The target is human UPF0696 protein C11orf68: EDGFTAEHLAAEAMAADMDPWLVFDARTTPATELDAWLAKYPPSQVTRYGDPGSPNSEPVGWIAVYGQGYSPNSGDVQGLQAAWEALQTSGRPITPGTLRQLAITHHVLSGKWLMHLAPGFKLDHAWAGIARAVVEGQLQVAKVSPRAKEGGRQVICVYTDDFTDRLGVLEADSAIRAAGIKCLLTYKPDVYTYLGIYRANRWHLCPTLYESRFQLGGSARGSRVLDRANNVELT

The starting design is a 92-residue minibinder: SVTIRVEIRKGDRTYYFYWIVDSPEKLRRFIELILEWLRYLGVDEVTVRVKADSPEEAREIAEILRELFKELGFKDVTIRVEGDKVEVTGTL

The two are predicted to dock like this:
Amino acid sequence: EDGFTAEHLAAEAMAADMDPWLVFDARTTPATELDAWLAKYPPSQVTRYGDPGSPNSEPVGWIAVYGQGYSPNSGDVQGLQAAWEALQTSGRPITPGTLRQLAITHHVLSGKWLMHLAPGFKLDHAWAGIARAVVEGQLQVAKVSPRAKEGGRQVICVYTDDFTDRLGVLEADSAIRAAGIKCLLTYKPDVYTYLGIYRANRWHLCPTLYESRFQLGGSARGSRVLDRANNVELT
Amino acid sequence: SVTIRVEIRKGDRTYYFYWIVDSPEKLRRFIELILEWLRYLGVDEVTVRVKADSPEEAREIAEILRELFKELGFKDVTIRVEGDKVEVTGTL
Repeated sequence: EDGFTAEHLAAEAMAADMDPWLVFDARTTPATELDAWLAKYPPSQVTRYGDPGSPNSEPVGWIAVYGQGYSPNSGDVQGLQAAWEALQTSGRPITPGTLRQLAITHHVLSGKWLMHLAPGFKLDHAWAGIARAVVEGQLQVAKVSPRAKEGGRQVICVYTDDFTDRLGVLEADSAIRAAGIKCLLTYKPDVYTYLGIYRANRWHLCPTLYESRFQLGGSARGSRVLDRANNVELT
Repeated sequence: SVTIRVEIRKGDRTYYFYWIVDSPEKLRRFIELILEWLRYLGVDEVTVRVKADSPEEAREIAEILRELFKELGFKDVTIRVEGDKVEVTGTL
């Protein structure tokens, strides 16, 4: 059923968040161990539930790399969700500015650049480049989904601390491009995720704030970035 | 529509999820699915908070949640209904 497909996906996303993660944590692990770890756990071969023949024997929800500067800060998610619930019944207009202000008020400012790739060498190569950028300090935190049983596309998420800090978001885009990534990137603030706001939502909000398209020779940063909320090219 | 907040304790971590569901019919199926996953995941405590469209709907939802927590083997179940809001907590 179309309407219940979204519910199954939401429940599976919850389960992935709560299952064990495979983590390379640069705060506690020497950088010289990264290449061996990447070779042991390529995302195209790490299976969601530990299939026979996989490098993992147990379920894996996410594969992640934490940089030396990573400091977990989820903010006031519970307060954010309560305020959102109240706002929905208040009669006030719901706009992108509304979500921005909620995120600021509750300190839920993280966001992420996303890329979707099919399992295989291209995915594993992209992930390795991102992971190295994180360990080297150009990026802070990244994660990649494991291979699903169905074998669909996987997602790499590259996090930034503050979606309202446009310069910082653009710097992360540049670091991703410097790692050799040429595919389409989309940027989504975590506030939309914590509030269950997806592309098809009744407020007609666009959870994708920015799109980044690779552009050889067109700009110093190697990409074109479009602000989807204002339909304005930033580069 | 019905909003659902779920707070989950597993070990020394707490998780928060927020969803919106179109109807009470979909709510039962969804909460059942969530709770089944949480049993499989081995969580310690689950609090489900639901905001309905009316107090009558909230009372109906409270009975649905009571039944689901019981059927799925949750212990120490407590239920609060206040106006259009329902809160159910249980442990595994």

The binder's first helix and second strand cover a largely nonpolar helical face of the target, formed by A10, A11, M14, A15 and M18, with acidic E7 at one end. The binder's sheet also reaches target Q81, W84, E85, L195 and W203. All structures and binding effects described here are computed estimates, untested by experiment. Each mutant is built from, and compared with, the best design so far, called the incumbent.

## Mutant 1: Y15->I and F17->L

With Y15->I and F17->L applied to the second strand, binding is predicted to stay about the same. Binder I15 keeps the tyrosine's contact with target M18 and adds D17. Binder L17 still meets target M14 but loses M18, which the phenylalanine also covered. Aliphatic side chains seem tolerable here, though they offer no advantage, and the starting design stays.

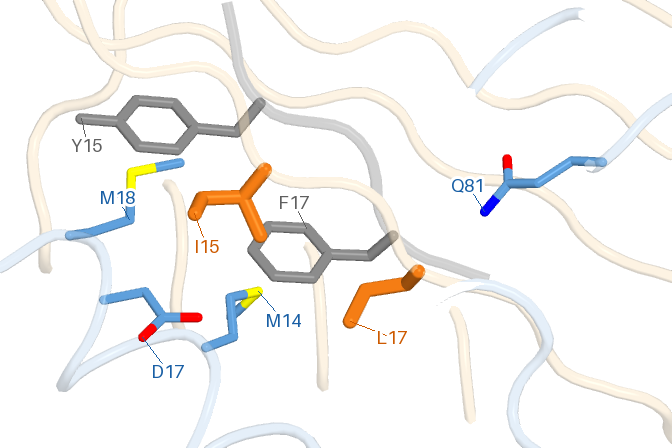
Y15->I and F17->L near target M14, D17 and M18, with old side chains gray, new ones orange and target residues blue. Each close-up shows one of several predicted models, with close polar atoms joined by dashes; the text goes by what most predictions agree on, which may be fewer bonds.

## Mutant 2: T3->I, D22->E and R49->E

Carrying T3->I, D22->E and R49->E, the binder is expected to attach about as firmly as before. In the first strand, isoleucine has no hydroxyl to continue T3's hydrogen bond to target E85, and simply rests against it. Binder loop position 22 has no steady partner either way, and third-strand position 49 gives up a glancing contact with target Q78. None of the three is kept.

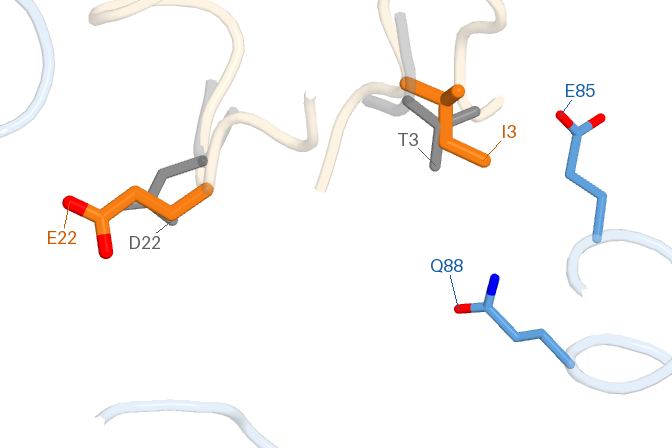
T3->I and D22->E, shown with target E85 and Q88.

## Mutant 3: Y15->W and R29->M

Engineered into the incumbent, Y15->W and R29->M roughly preserve predicted binding. Tryptophan lies on target M18 as tyrosine did. In the binder's helix, M29 retains target F4 and adds E7 and H8, while elsewhere binder T3 loses its hydrogen bond to target E85. Gains and losses may offset each other, and the incumbent stands.

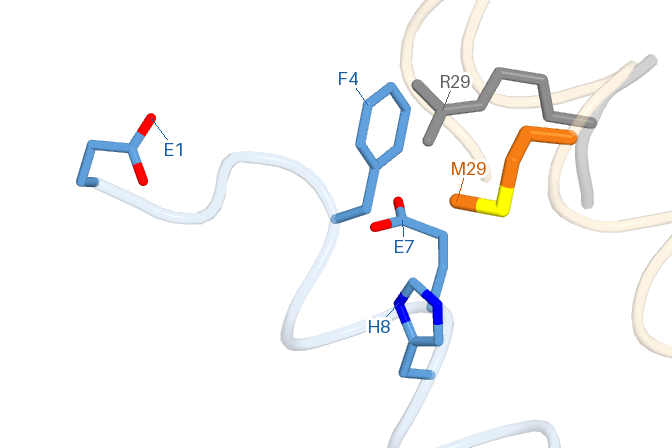
R29->M beside target F4, E7 and H8.

## Mutant 4: I20->V, D22->E and R49->E

With I20->V, D22->E and R49->E, affinity is estimated to be higher than the incumbent's. Second-strand I20 lay against target W203, whereas the smaller valine only grazes target L195 and G196. Neither new glutamate has a steady partner, though binder F17 gains target D17 and binder L33 gains target E7.

Mutant 2 had both glutamates and both of those gains without benefit. That points toward valine, but mutant 2 also carried T3->I, so the comparison is imperfect, and the contacts offer no clear explanation. All three substitutions go forward.

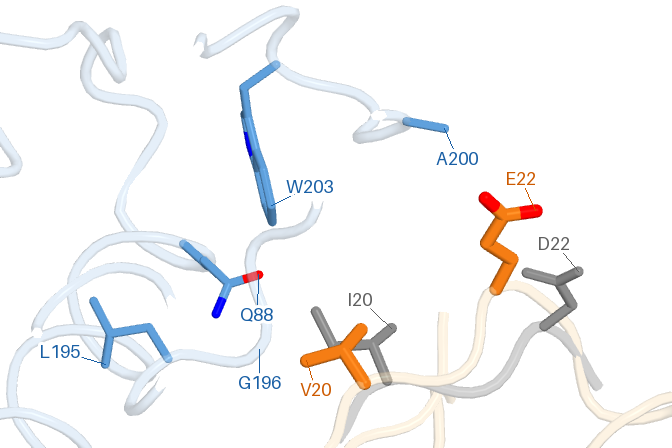
I20->V and D22->E, shown with target L195, G196 and W203.

## Mutant 5: V20->T and E22->D

With V20->T and E22->D applied, modelled binding is essentially maintained. Threonine resembles valine in shape but carries a hydroxyl. Binder T20 hydrogen-bonds to target W84 and the L195 backbone and touches W203, while binder D22 meets target R202. Burying polar groups costs them their bonds to water, which may cancel the benefit. The incumbent keeps V20 and E22.

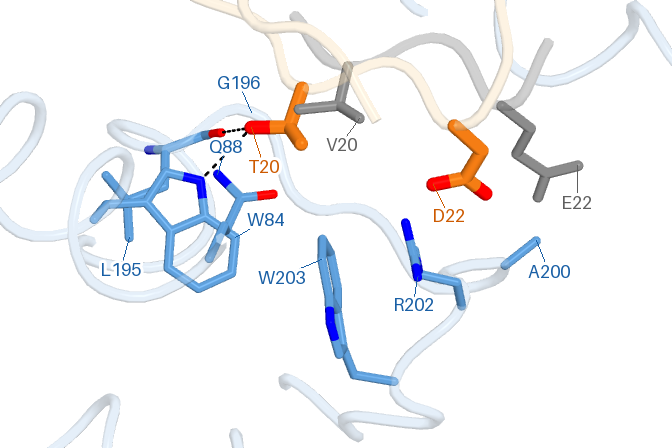
V20->T and E22->D near target W84, L195, R202 and W203.

## Mutant 6: K26->Q

Carrying K26->Q in its first helix, the binder is predicted to hold the target with similar firmness. The lysine only brushes target E7, whereas glutamine lies against it and forms a hydrogen bond. Binder R29 also gains a salt bridge to that glutamate. Competition from water may make these bonds worth little, and K26 stays.

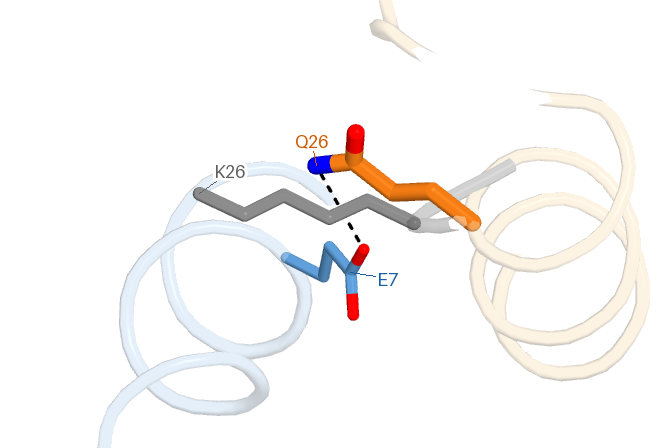
K26->Q beside target E7.

## Mutant 7: Y15->W

Introduced alone, Y15->W leaves computed binding about where it was. The larger ring has the same partner, target M18. Elsewhere, binder K26 gains a salt bridge to target E7, and binder W37 loses target M14. Extra aromatic surface appears to add little by itself, so the incumbent is unchanged.

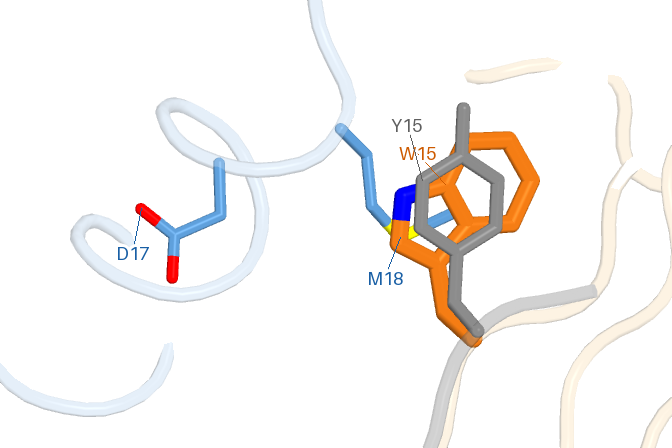
Y15->W beside target D17 and M18.

## Mutant 8: Y16->R

The Y16->R mutant's affinity is estimated to be slightly lower than the incumbent's. Both side chains merely skim target Q78 from the second strand, so the contacts do not explain the drop. Tyrosine generally suits a beta strand better than arginine and may support the binder's own sheet. Y16 is retained.

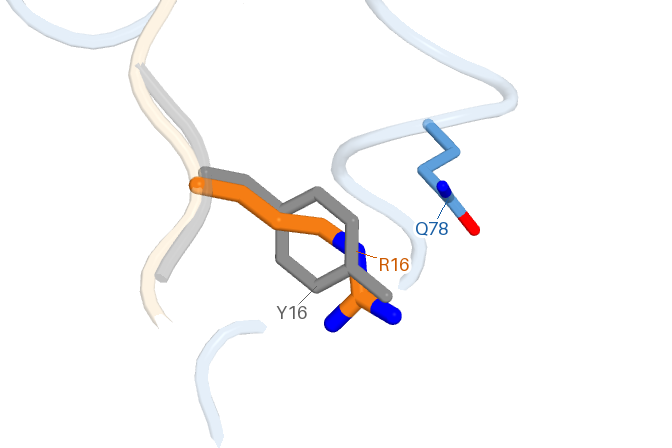
Y16->R beside target Q78.

## Mutant 9: Y15->W, S23->D and G42->K

With Y15->W, S23->D and G42->K applied, predicted binding is enhanced. Binder position 15 again rests on target M18, and loop positions 23 and 42 have no lasting target contact before or after. Since Y15->W alone made no clear difference, the loop substitutions probably contribute, with or without help from the tryptophan. They might alter loop conformation or long-range electrostatics, but no new contact accounts for the gain. This mutant becomes the incumbent.

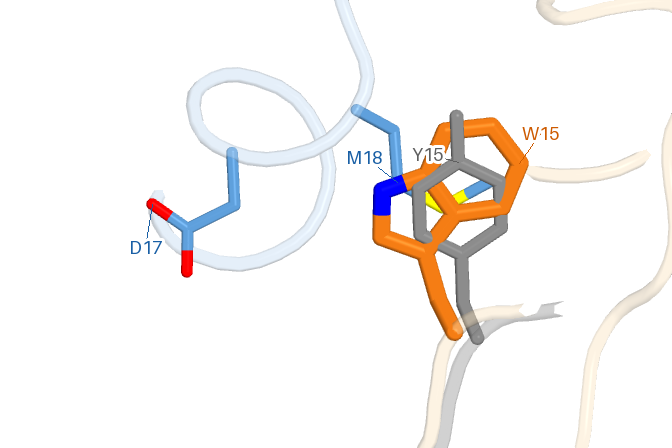
Y15->W, shown with target D17 and M18.

## Mutant 10: E22->D and K26->R

Carrying E22->D and K26->R, the binder is expected to attach slightly less firmly. Binder D22 settles against target R202, which the glutamate only grazed. Binder R26 adds a salt bridge to the lysine's existing contact with target E7, and hydrogen-bonds to target T5. Farther along the helix, however, binder L33 loses target E7 and binder I34 loses target A11. The new polar bonds may come at the expense of helix packing. Neither substitution is kept.

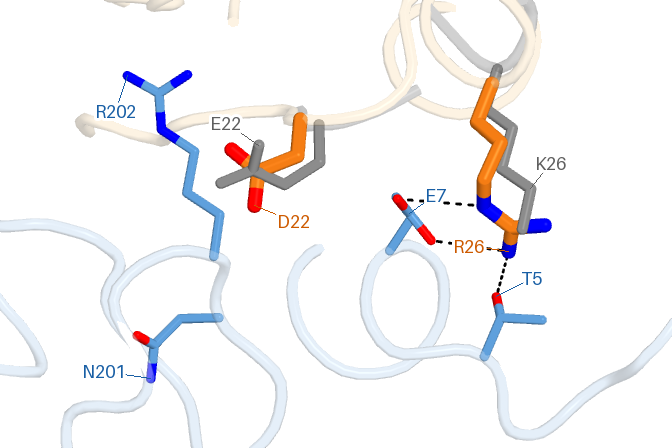
K26->R and E22->D, shown with target T5, E7 and R202.

## Mutant 11: K26->R

Engineered into the incumbent alone, K26->R largely preserves modelled binding. Where lysine touched only target E7, arginine forms a salt bridge with it, touches F4 and hydrogen-bonds to the G3 backbone. Binder I34 again loses target A11, so that loss alone cannot explain mutant 10. The comparison suggests that E22->D carried a small cost in that setting. The incumbent stands.

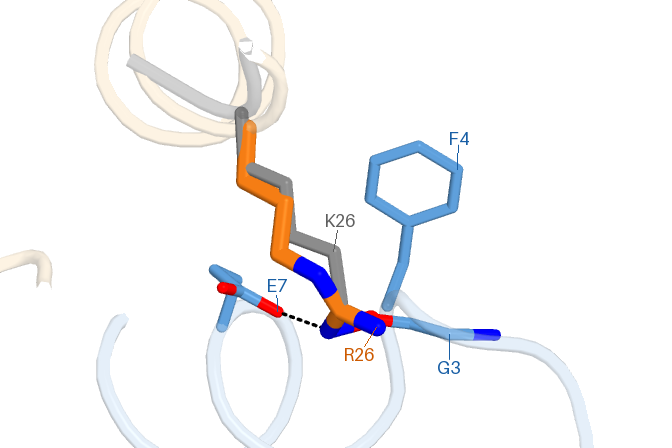
K26->R near target G3, F4 and E7.

## Mutant 12: V20->T, E22->D and E36->R

The affinity of the mutant combining V20->T, E22->D and E36->R is estimated to exceed the incumbent's. In place of valine's faint contacts, binder T20 nestles against target W84 and W203 and hydrogen-bonds to W84 and the L195 backbone. Its own backbone also bonds to that of target G196. Binder D22 hydrogen-bonds to the backbone of target R202, and binder T3 regains its bond to target E85. Helix position 36 has no steady target contact with either side chain.

The same substitutions at 20 and 22 were neutral in mutant 5, which lacked the G196 and R202 hydrogen bonds. The fuller network may matter, but so may the charge reversal at 36 or the substitutions inherited from mutant 9. All three go forward together.

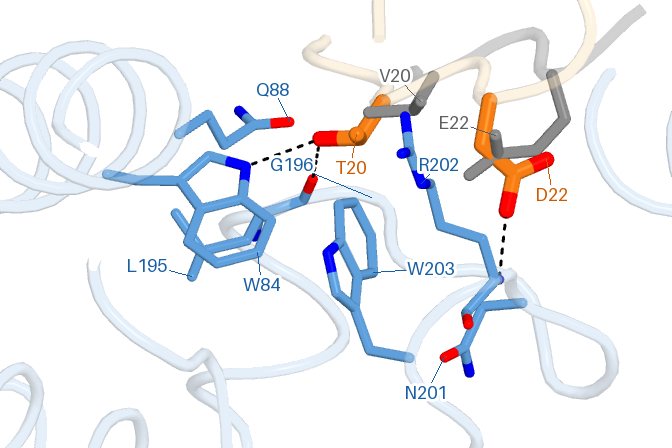
V20->T and E22->D amid target W84, L195, G196, R202 and W203.

## Mutant 13: L38->I

With L38->I applied to the first helix, binding is predicted to be roughly maintained. Leucine spans target M14 and M18, whereas isoleucine, branched nearer the backbone, reaches only M14. Binder W37 also loses target M14, while binder K26 and R29 pick up target F4. The nonpolar patch seems to tolerate this reshaping, but L38 stays.

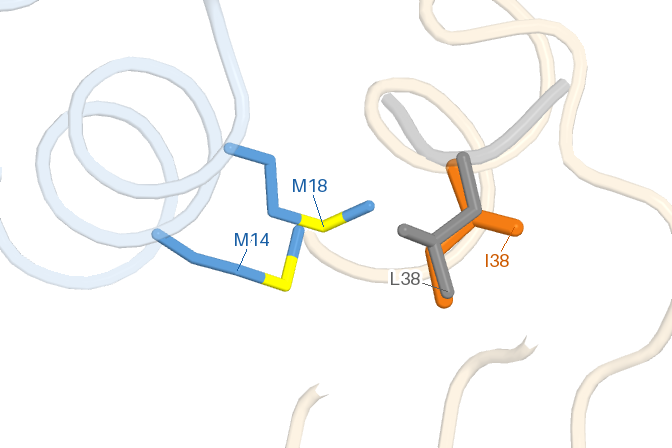
L38->I beside target M14 and M18.

## Mutant 14: Y18->F

Carrying Y18->F in the second strand, the binder is expected to attach about equally firmly. Removing the hydroxyl removes a hydrogen bond to target E85, but the ring touches that residue and still lies against target Q81, W84 and L195. The ring therefore appears to matter more than the hydroxyl. The incumbent keeps Y18.

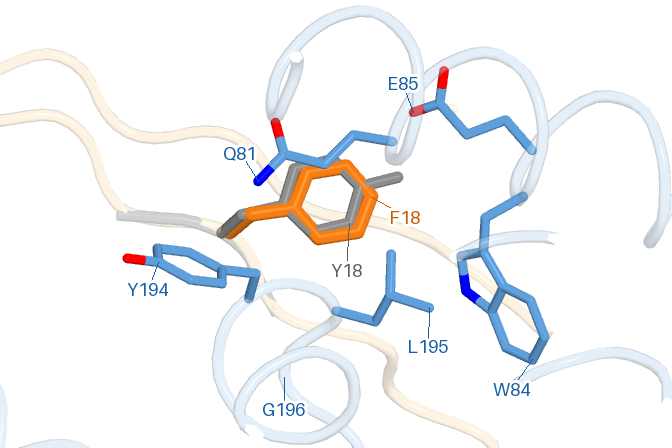
Y18->F among target Q81, W84, E85 and L195.

## The final design and what the predictions favor

The best design overall is mutant 12: SVTIRVEIRKGDRTWYFYWTVDDPEKLRRFIELILRWLRYLKVDEVTVEVKADSPEEAREIAEILRELFKELGFKDVTIRVEGDKVEVTGTL

It differs from the start by Y15->W, I20->T, S23->D, E36->R, G42->K and R49->E, with position 22 back at aspartate. Its predicted binding is far better than the starting design's, and its interface is modelled with confidence.

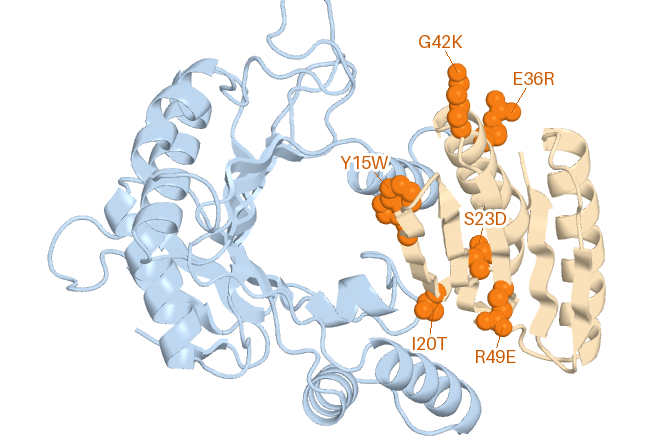
The final complex, with the target pale blue, the binder pale orange and side chains that differ from the start as orange spheres.

The predictions favor a broad nonpolar cover for the target helix bearing M14 and M18. The binder's sheet supplies I8, W15, F17 and W19, and its helix supplies F30, L33, I34, W37, L38 and L41. Other hydrophobic side chains are tolerated at 15, 17 and 38.

Around target W84, the favored design has an aromatic ring at binder 18 and threonine at 20, small and able to hydrogen-bond. Binder D22 meets the target's R202 backbone, and binder T3 bonds to target E85. T20 and D22 are favored only in combination with other substitutions, and every improvement includes charge changes at positions without steady target contacts.

The predictions argue mildly against arginine at binder 16 and against pairing D22 with R26 in the setting tried. They give no reason to pursue extra bonds from binder 26 to target E7, where a richer set of contacts brings no better computed binding.